# Fitting a minibinder to a Limosilactobacillus reuteri toxin

The target is a toxin from Limosilactobacillus reuteri, or possibly one domain of it: MGDGDILLNPSVSNTKMYETLQEEIAHYDTTVGDIVTEDTIDSRKQEHRARSLAMTRAVSLDKLIYCHNHGLWELDEIADYCNVDVEYLTDAINNYRVKRGLTFAYKGYRFDLRKNVKIEKI

Its site is mostly helical and faces helices 3 and 4 of an 85-residue minibinder, which starts as: SNEEELKLILYELLLFATRQMGIDPLEEIEEKVEDVDEDMTLGDVIQIVVDFMFAKGAKDRQLRKFFPLAIKLLRVAREEALRNQ

This is the structural model for those sequences.
């Protein structure tokens, strides 16, 4: 179904609507905001930027830290907390691997993404 | 000003959300509206409302009323902004 049909389709889940909302926010910020104005030469590059931004907002590092600290350690538990499906969560984790690398530090935590999401307080 | 327009939008959206949830958080709404600043976008405002609804335990029925509204608002706003560039 196209984008115009998502709002009328009763089978569309709240997680899918939330994912769509995050992508719409990211599109607004990357096409209207200053993020786009400097070097916008390829519409596929713009779509990848918007998708990447949407994933980092929907599955933020702060949410991953929260899950770690509150016993939400399985992918399905993390996805439920973030209000996304597991496939989306997996894509978001892969996006972090590309953008930040397989291991990195954030807010006093070490992230290790080599297999799953592994977080340790530093 | 952009800040004043976003404050009005946030106020209206929070009122909508709280009525759907049957809560009366007027003071909390006013505090969130006061936190809007000049660097915020419509996307930031909508994210504030989403976070508020999740924090207050919004049910699927309530989210189904808000999410389509927010999506339509963003699409219309983006189309208008692009048309005027």
């Amino acid at each position: 179904m196209g984008d115009g049909d998502i709002l009328l389709n009763p089978s569309v889940s709240n997680t899918k609507m939330y994912e769509t909302l995050q992508e719409e926010i990211a599109h607004y910020d990357t096409t209207v905001g200053d993020i786009v104005t400097e070097d916008t030469i390829d519409s596929r590059k713009q779509e990848h930027r918007a998708r990447s931004l949407a994933m980092t907002r929907a599955v933020s590092l702060d949410k991953l830290i929260y899950c770690h600290n509150h016993g939400l350690w399985e992918l399905d538990e993390i996805a439920d907390y973030c209000n996304v499906d597991v496939e989306y969560l997996t894509d978001a984790i892969n996006n972090y691997r590309v953008k930040r690398g397989l291991t990195f530090a954030y807010k006093g935590y070490r992230f290790d993404l080599r297999k799953n999401v592994k977080i340790e307080k530093i | 000003s952009n800040e004043e327009e976003l404050k009005l939008i946030l106020y209206e959206l929070l009122l909508f959300a709280t009525r759907q949830m049957g809560i009366d958080p007027l003071e909390e709404i006013e505090e969130k509206v006061e936190d809007v600043d000049e660097d915020m976008t419509l996307g930031d405002v909508i994210q504030i409302v989403v976070d508020f609804m999740f924090a207050k335990g919004a049910k699927d029925r309530q989210l189904r009323k808000f999410f389509p509204l927010a999506i339509k608002l963003l699409r219309v706003a983006r189309e208008e902004a692009l048309r005027n560039q």

Much of the site runs from target N14 to V32, mixing nonpolar and aromatic side chains with polar ones. All structures and binding changes here are computed, not measured. Each variant is made from the current lead, initially the starting design.

## Along the two contact helices

Binder A81, late in helix 4, rests against target V32. What is the likely effect of A81L?

Likely a large loss in binding. The variant cannot be placed confidently on the target, so no contacts explain the result. Leucine may fit poorly among its present neighbours.

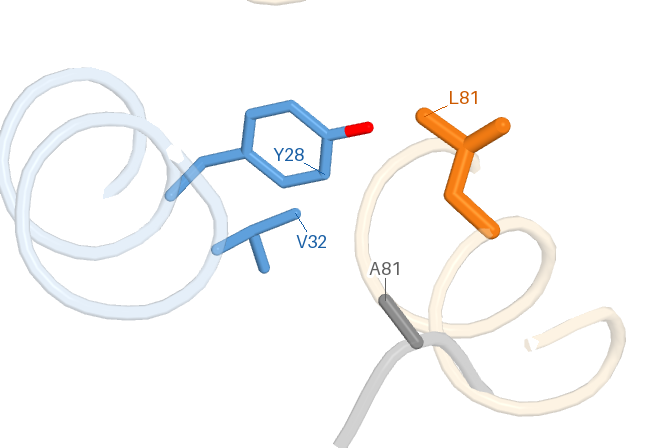
A81L laid onto the earlier design's pose near target Y28 and V32, with the old side chain gray, the new one orange and target residues blue. Here and below, any dashes link polar atoms that lie close in one sampled model; the description keeps to bonds found in a majority of the models.

On binder helix 3, Q47 hydrogen-bonds to target Q22, and F54 lies against target Y18 and N83. Is there any binding benefit from Q47L with F54R?

None: the pair is predicted to be a major liability. L47 touches target Q22 and I25, while R54 keeps the phenylalanine's partners. A charge may suit that aromatic patch poorly, but this variant alone cannot separate the mutations.

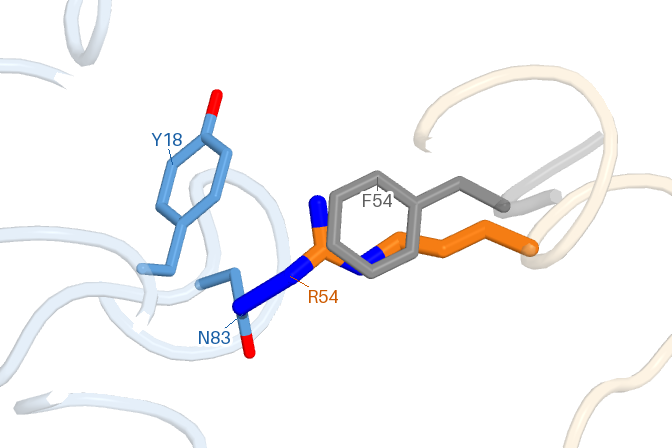
F54R beside target Y18 and N83.

Binder L74, in helix 4, meets target E24, I25 and Y28. Does L74F reduce the binder's hold?

Yes, the predicted hold is reduced. F74 touches the same residues, but binder L42 loses target Y28, and binder T41 and D44 gain target R57. The larger ring may shift the binder's seating.

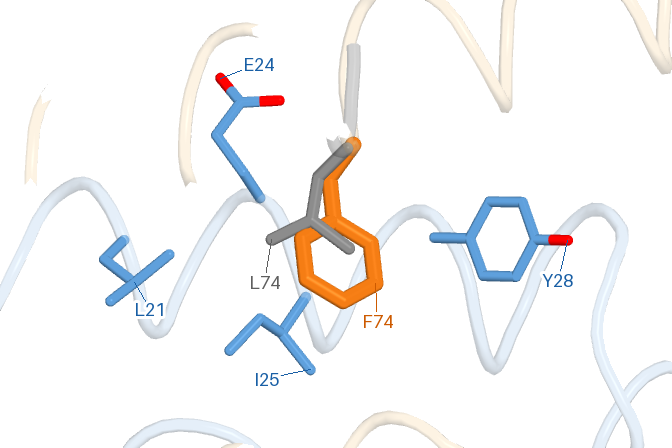
L74F among target L21, E24, I25 and Y28.

What does Q47V, replacing the binder glutamine that bonds to target Q22, do to the strength of the complex?

It weakens the modelled complex. V47 only grazes target I25, so this short side chain probably gives up a hydrogen bond with little packing in return.

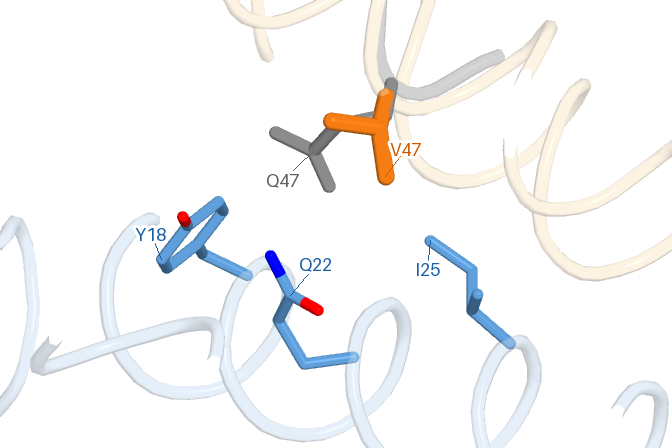
Q47V near target Y18, Q22 and I25.

## Toward the two ends of the site

Binder G43, in helix 3, skims target I25 and Y28. Binder R64, in helix 4, bonds to the target's V12 backbone and touches N14. What is the likely effect of G43V with R64Y?

Likely a large loss in binding, with no reliable arrangement of the complex. Valine could crowd a tight spot, or tyrosine could fail to replace the backbone bond.

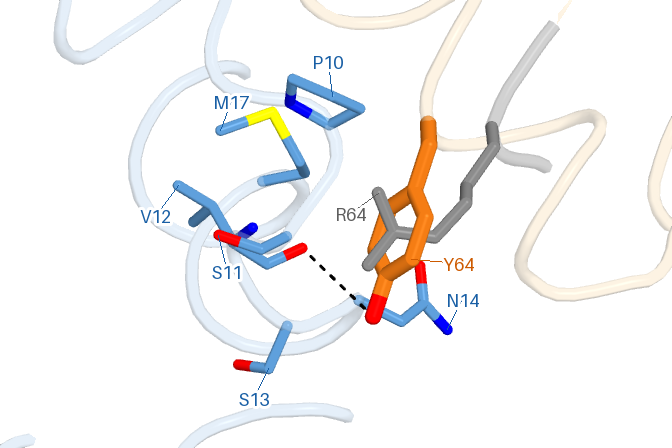
R64Y near target P10, S11, V12, S13, N14 and M17.

Binder R78, in helix 4, lies across target H27, Y28 and V32. Is there any binding benefit from R78H?

Neither benefit nor harm is predicted. H78 keeps target Y28 and hydrogen-bonds to T31, which may offset the lost contacts. The current lead stays.

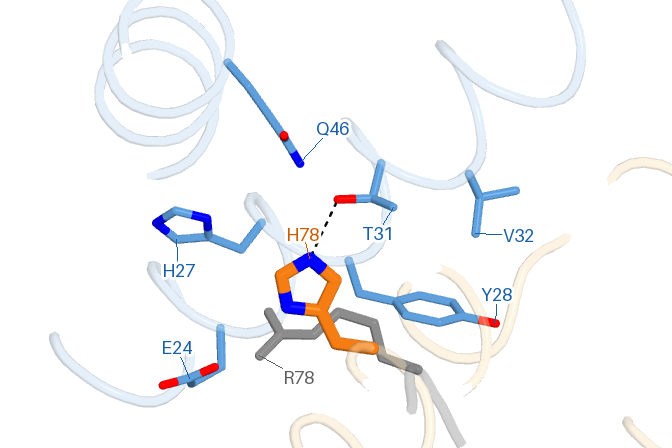
R78H among target E24, H27, Y28, T31, V32 and Q46.

Binder F67 contacts target M17, Y18 and L21, a turn from binder R64 and its bond to target V12. Does R64E with F67L loosen the hold?

Yes, a looser hold is expected. E64 loses the bond and scarcely reaches target N14, while L67 meets N14 and M17 but leaves Y18 and L21. Either loss could be responsible.

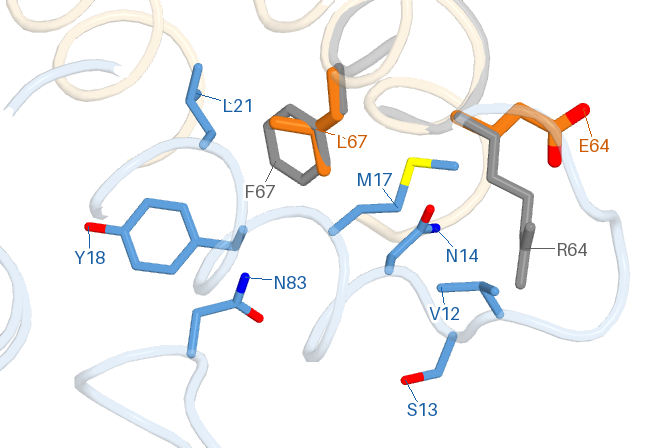
F67L and R64E near target V12, S13, N14, M17, Y18, L21 and N83.

Binder F54 touches target Y18 and N83, and binder L82, late in helix 4, touches target T31. What does F54I with L82N do to the complex's strength?

It greatly weakens the predicted complex, leaving no dependable placement. Losing the aromatic ring is a plausible cause, though neither mutation is isolated.

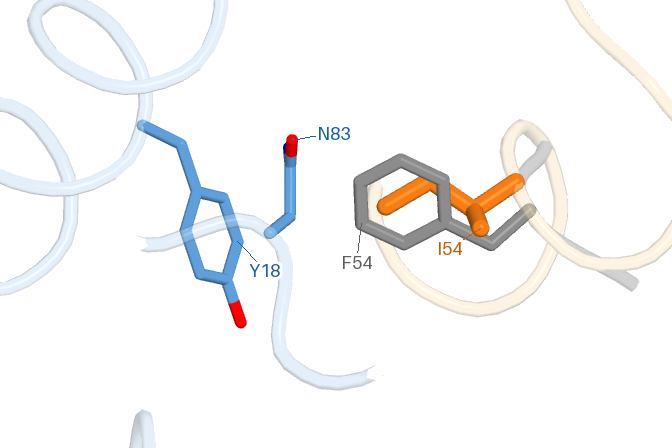
F54I beside target Y18 and N83.

What is the likely effect of R78A, which trims the binder side chain spanning target H27, Y28 and V32?

Likely a large loss in binding, and the binder's position becomes uncertain. Since histidine is tolerated, reach probably matters more here than a full positive charge.

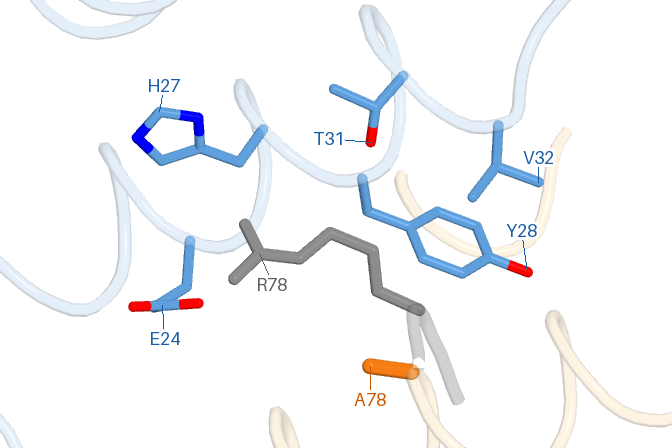
R78A laid onto the earlier design's pose near target E24, H27, Y28, T31 and V32.

Is there any binding benefit from L82F, where the binder's leucine touches target T31?

No benefit and no harm are predicted. F82 makes no consistent target contact, suggesting that this edge interaction is dispensable. The mutation is not kept.

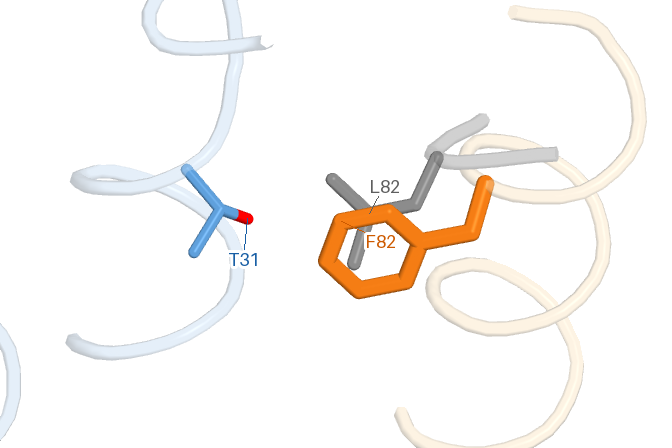
L82F near target T31.

## The face formed by target Y18, L21, I25 and Y28

Binder I46, in helix 3, sits against target L21 and I25. Does I46H reduce the hold?

No, the predicted hold is about the same. H46 keeps target I25, while binder V50 picks up target L21, perhaps compensating. The current lead retains isoleucine.

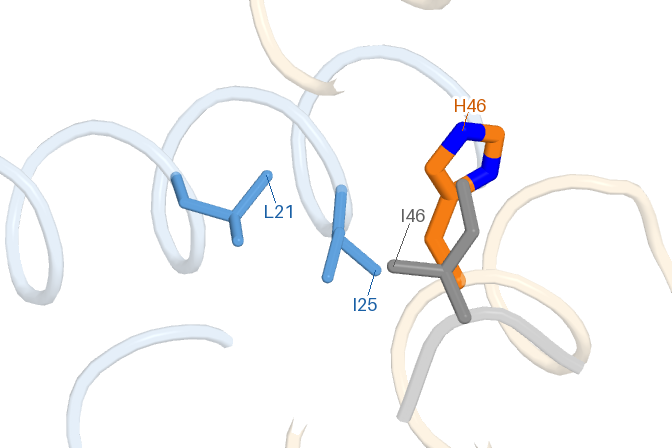
I46H beside target L21 and I25.

Binder F54 meets target Y18 and N83, while binder D60, early in helix 4, hydrogen-bonds to target N14. What does F54Y with D60Y do to the complex's strength?

Nothing notable is predicted, and neither is kept. Y54 preserves the ring's contacts and adds a hydrogen bond to target N83, while Y60 touches target N14 without bonding to it. The effects may cancel, or both may be small.

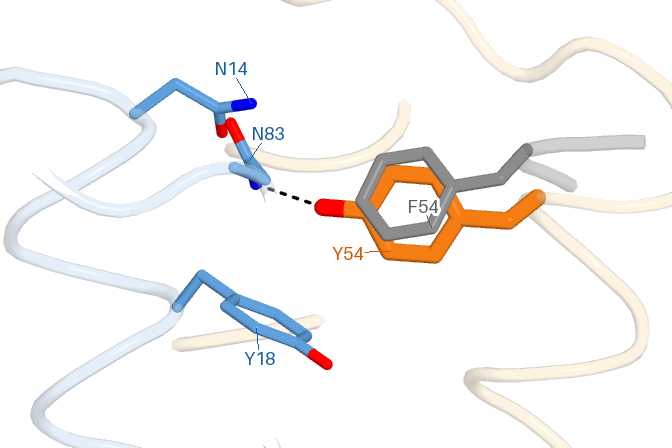
F54Y near target N14, Y18 and N83.

Binder A77, in helix 4, just brushes target Y28. What is the likely effect of A77V?

Likely a large loss in binding, with no trustworthy structure to inspect. Valine branches next to the backbone, which may be awkward in a helix so near the target's ring.

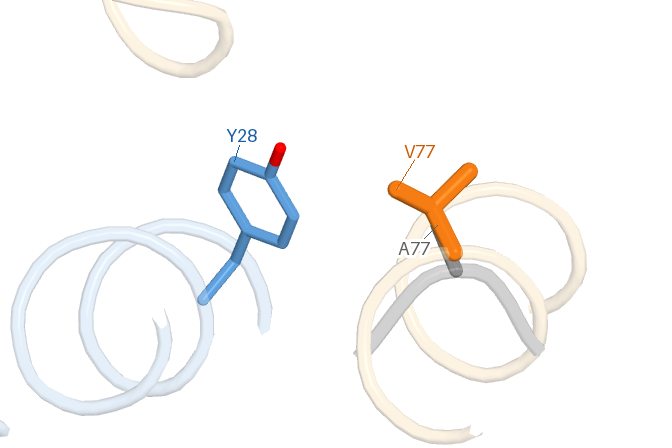
A77V beside target Y28.

Binder A70, also in helix 4, rests on target L21. Is there any binding benefit from A70P together with A77E, at the light contact with target Y28?

None: a severe liability is predicted, and no clear binding arrangement emerges. Proline may disrupt the helix, and glutamate adds bulk and charge near the ring, but their shares are unknown.

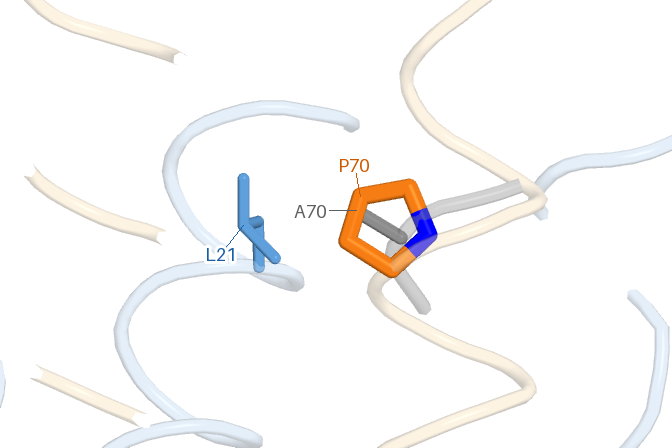
A70P beside target L21.

The binder's terminal Q85 grazes target T31, as binder A77 does target Y28. Does A77V with Q85D reduce the hold?

Yes, the computed hold is reduced. V77 sits against target Y28, and D85 has no lasting contact. The loss is milder than with A77V alone, for reasons the contacts leave unclear.

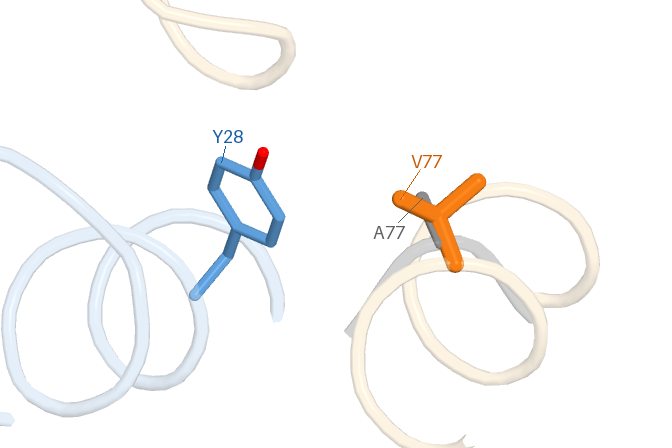
A77V next to target Y28.

What does Q47L alone, removing the binder's hydrogen bond to target Q22, do to the complex's strength?

It strengthens the predicted complex, and this variant becomes the current lead. L47 lies against target I25 and R57. Elsewhere, binder A77 settles against target Y28, binder R78 bonds to target Q46, and binder A81 leaves target V32. Leucine probably reaches nonpolar surface that valine cannot. The earlier loss with Q47L and F54R now points to the arginine.

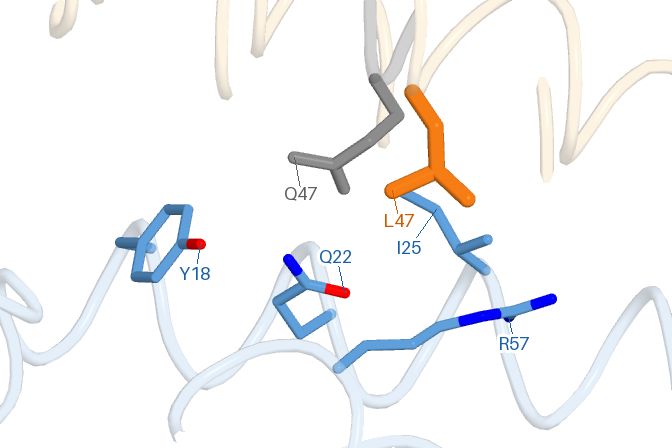
Q47L among target Y18, Q22, I25 and R57.

## The connecting loop and the end of helix 4

Binder K59, in the loop before helix 4, has no regular target partner. What is the likely effect of K59S?

Likely a loss in binding, so lysine stays. S59 has no steady partner either, but binder A77 loses target Y28 and binder R78 loses target Q46. With no direct contact to explain this, loop shape or overall charge may be involved.

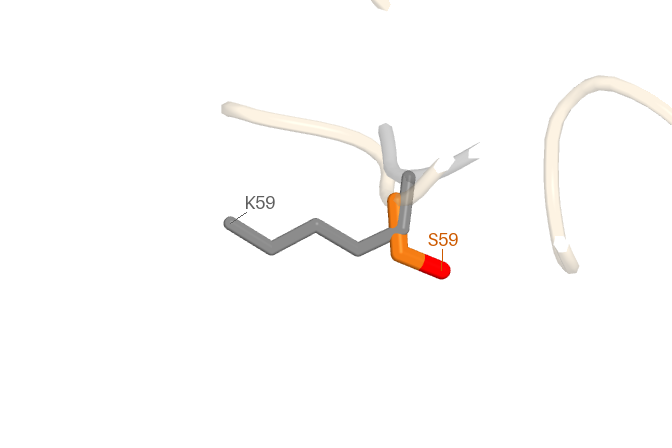
K59S, with no target residue close enough to draw.

In the current lead, binder A77 contacts target Y28, and binder A81 only skims target I35. Is there any binding benefit from A77S with A81L?

Yes, a predicted benefit, and both mutations are kept. S77 and L81 both lie against target Y28, perhaps covering its ring more fully. A81L alone fares badly in the starting design, so its effect seems to depend on S77, L47 or both, and neither new mutation can take sole credit.

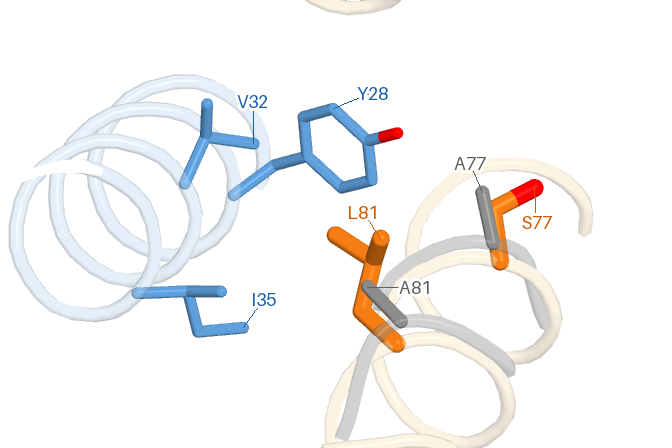
A81L and A77S near target Y28, V32 and I35.

## The interface as a whole

The best design carries Q47L, A77S and A81L, has a confidently modelled interface, and is predicted to bind far better than the start: SNEEELKLILYELLLFATRQMGIDPLEEIEEKVEDVDEDMTLGDVILIVVDFMFAKGAKDRQLRKFFPLAIKLLRVSREELLRNQ

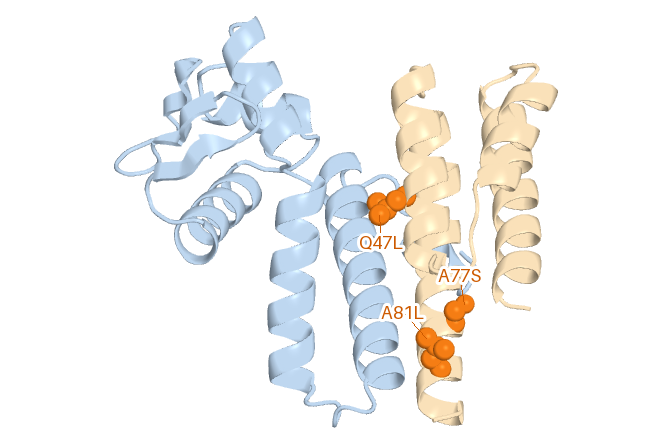
The whole final complex, with the target pale blue, the binder pale orange and side chains that differ from the start as orange spheres.

The predictions favor a nonpolar binder face over target M17, Y18, L21, I25 and Y28. Helix 3 supplies L42, I46, L47 and F54, and helix 4 supplies F67, P68, A70, I71 and L74. Leucine does best of the residues tried at binder positions 47 and 74, an aromatic ring appears suited to 54, and 46 accepts histidine.

Around target Y28, they favor serine at binder position 77 paired with leucine at 81, and a side chain with the reach of arginine or histidine at 78. Polar contacts border this face: binder R64 with the target V12 backbone, binder T41 with target D29, and binder R75 in a salt bridge with target E24.

On the binder, the predictions discourage valine at 47 or 77, arginine at 54, phenylalanine at 74, alanine at 78 and serine at 59. Proline at 70 and replacements for R64 or F67 also look risky, although that evidence comes only from paired mutations.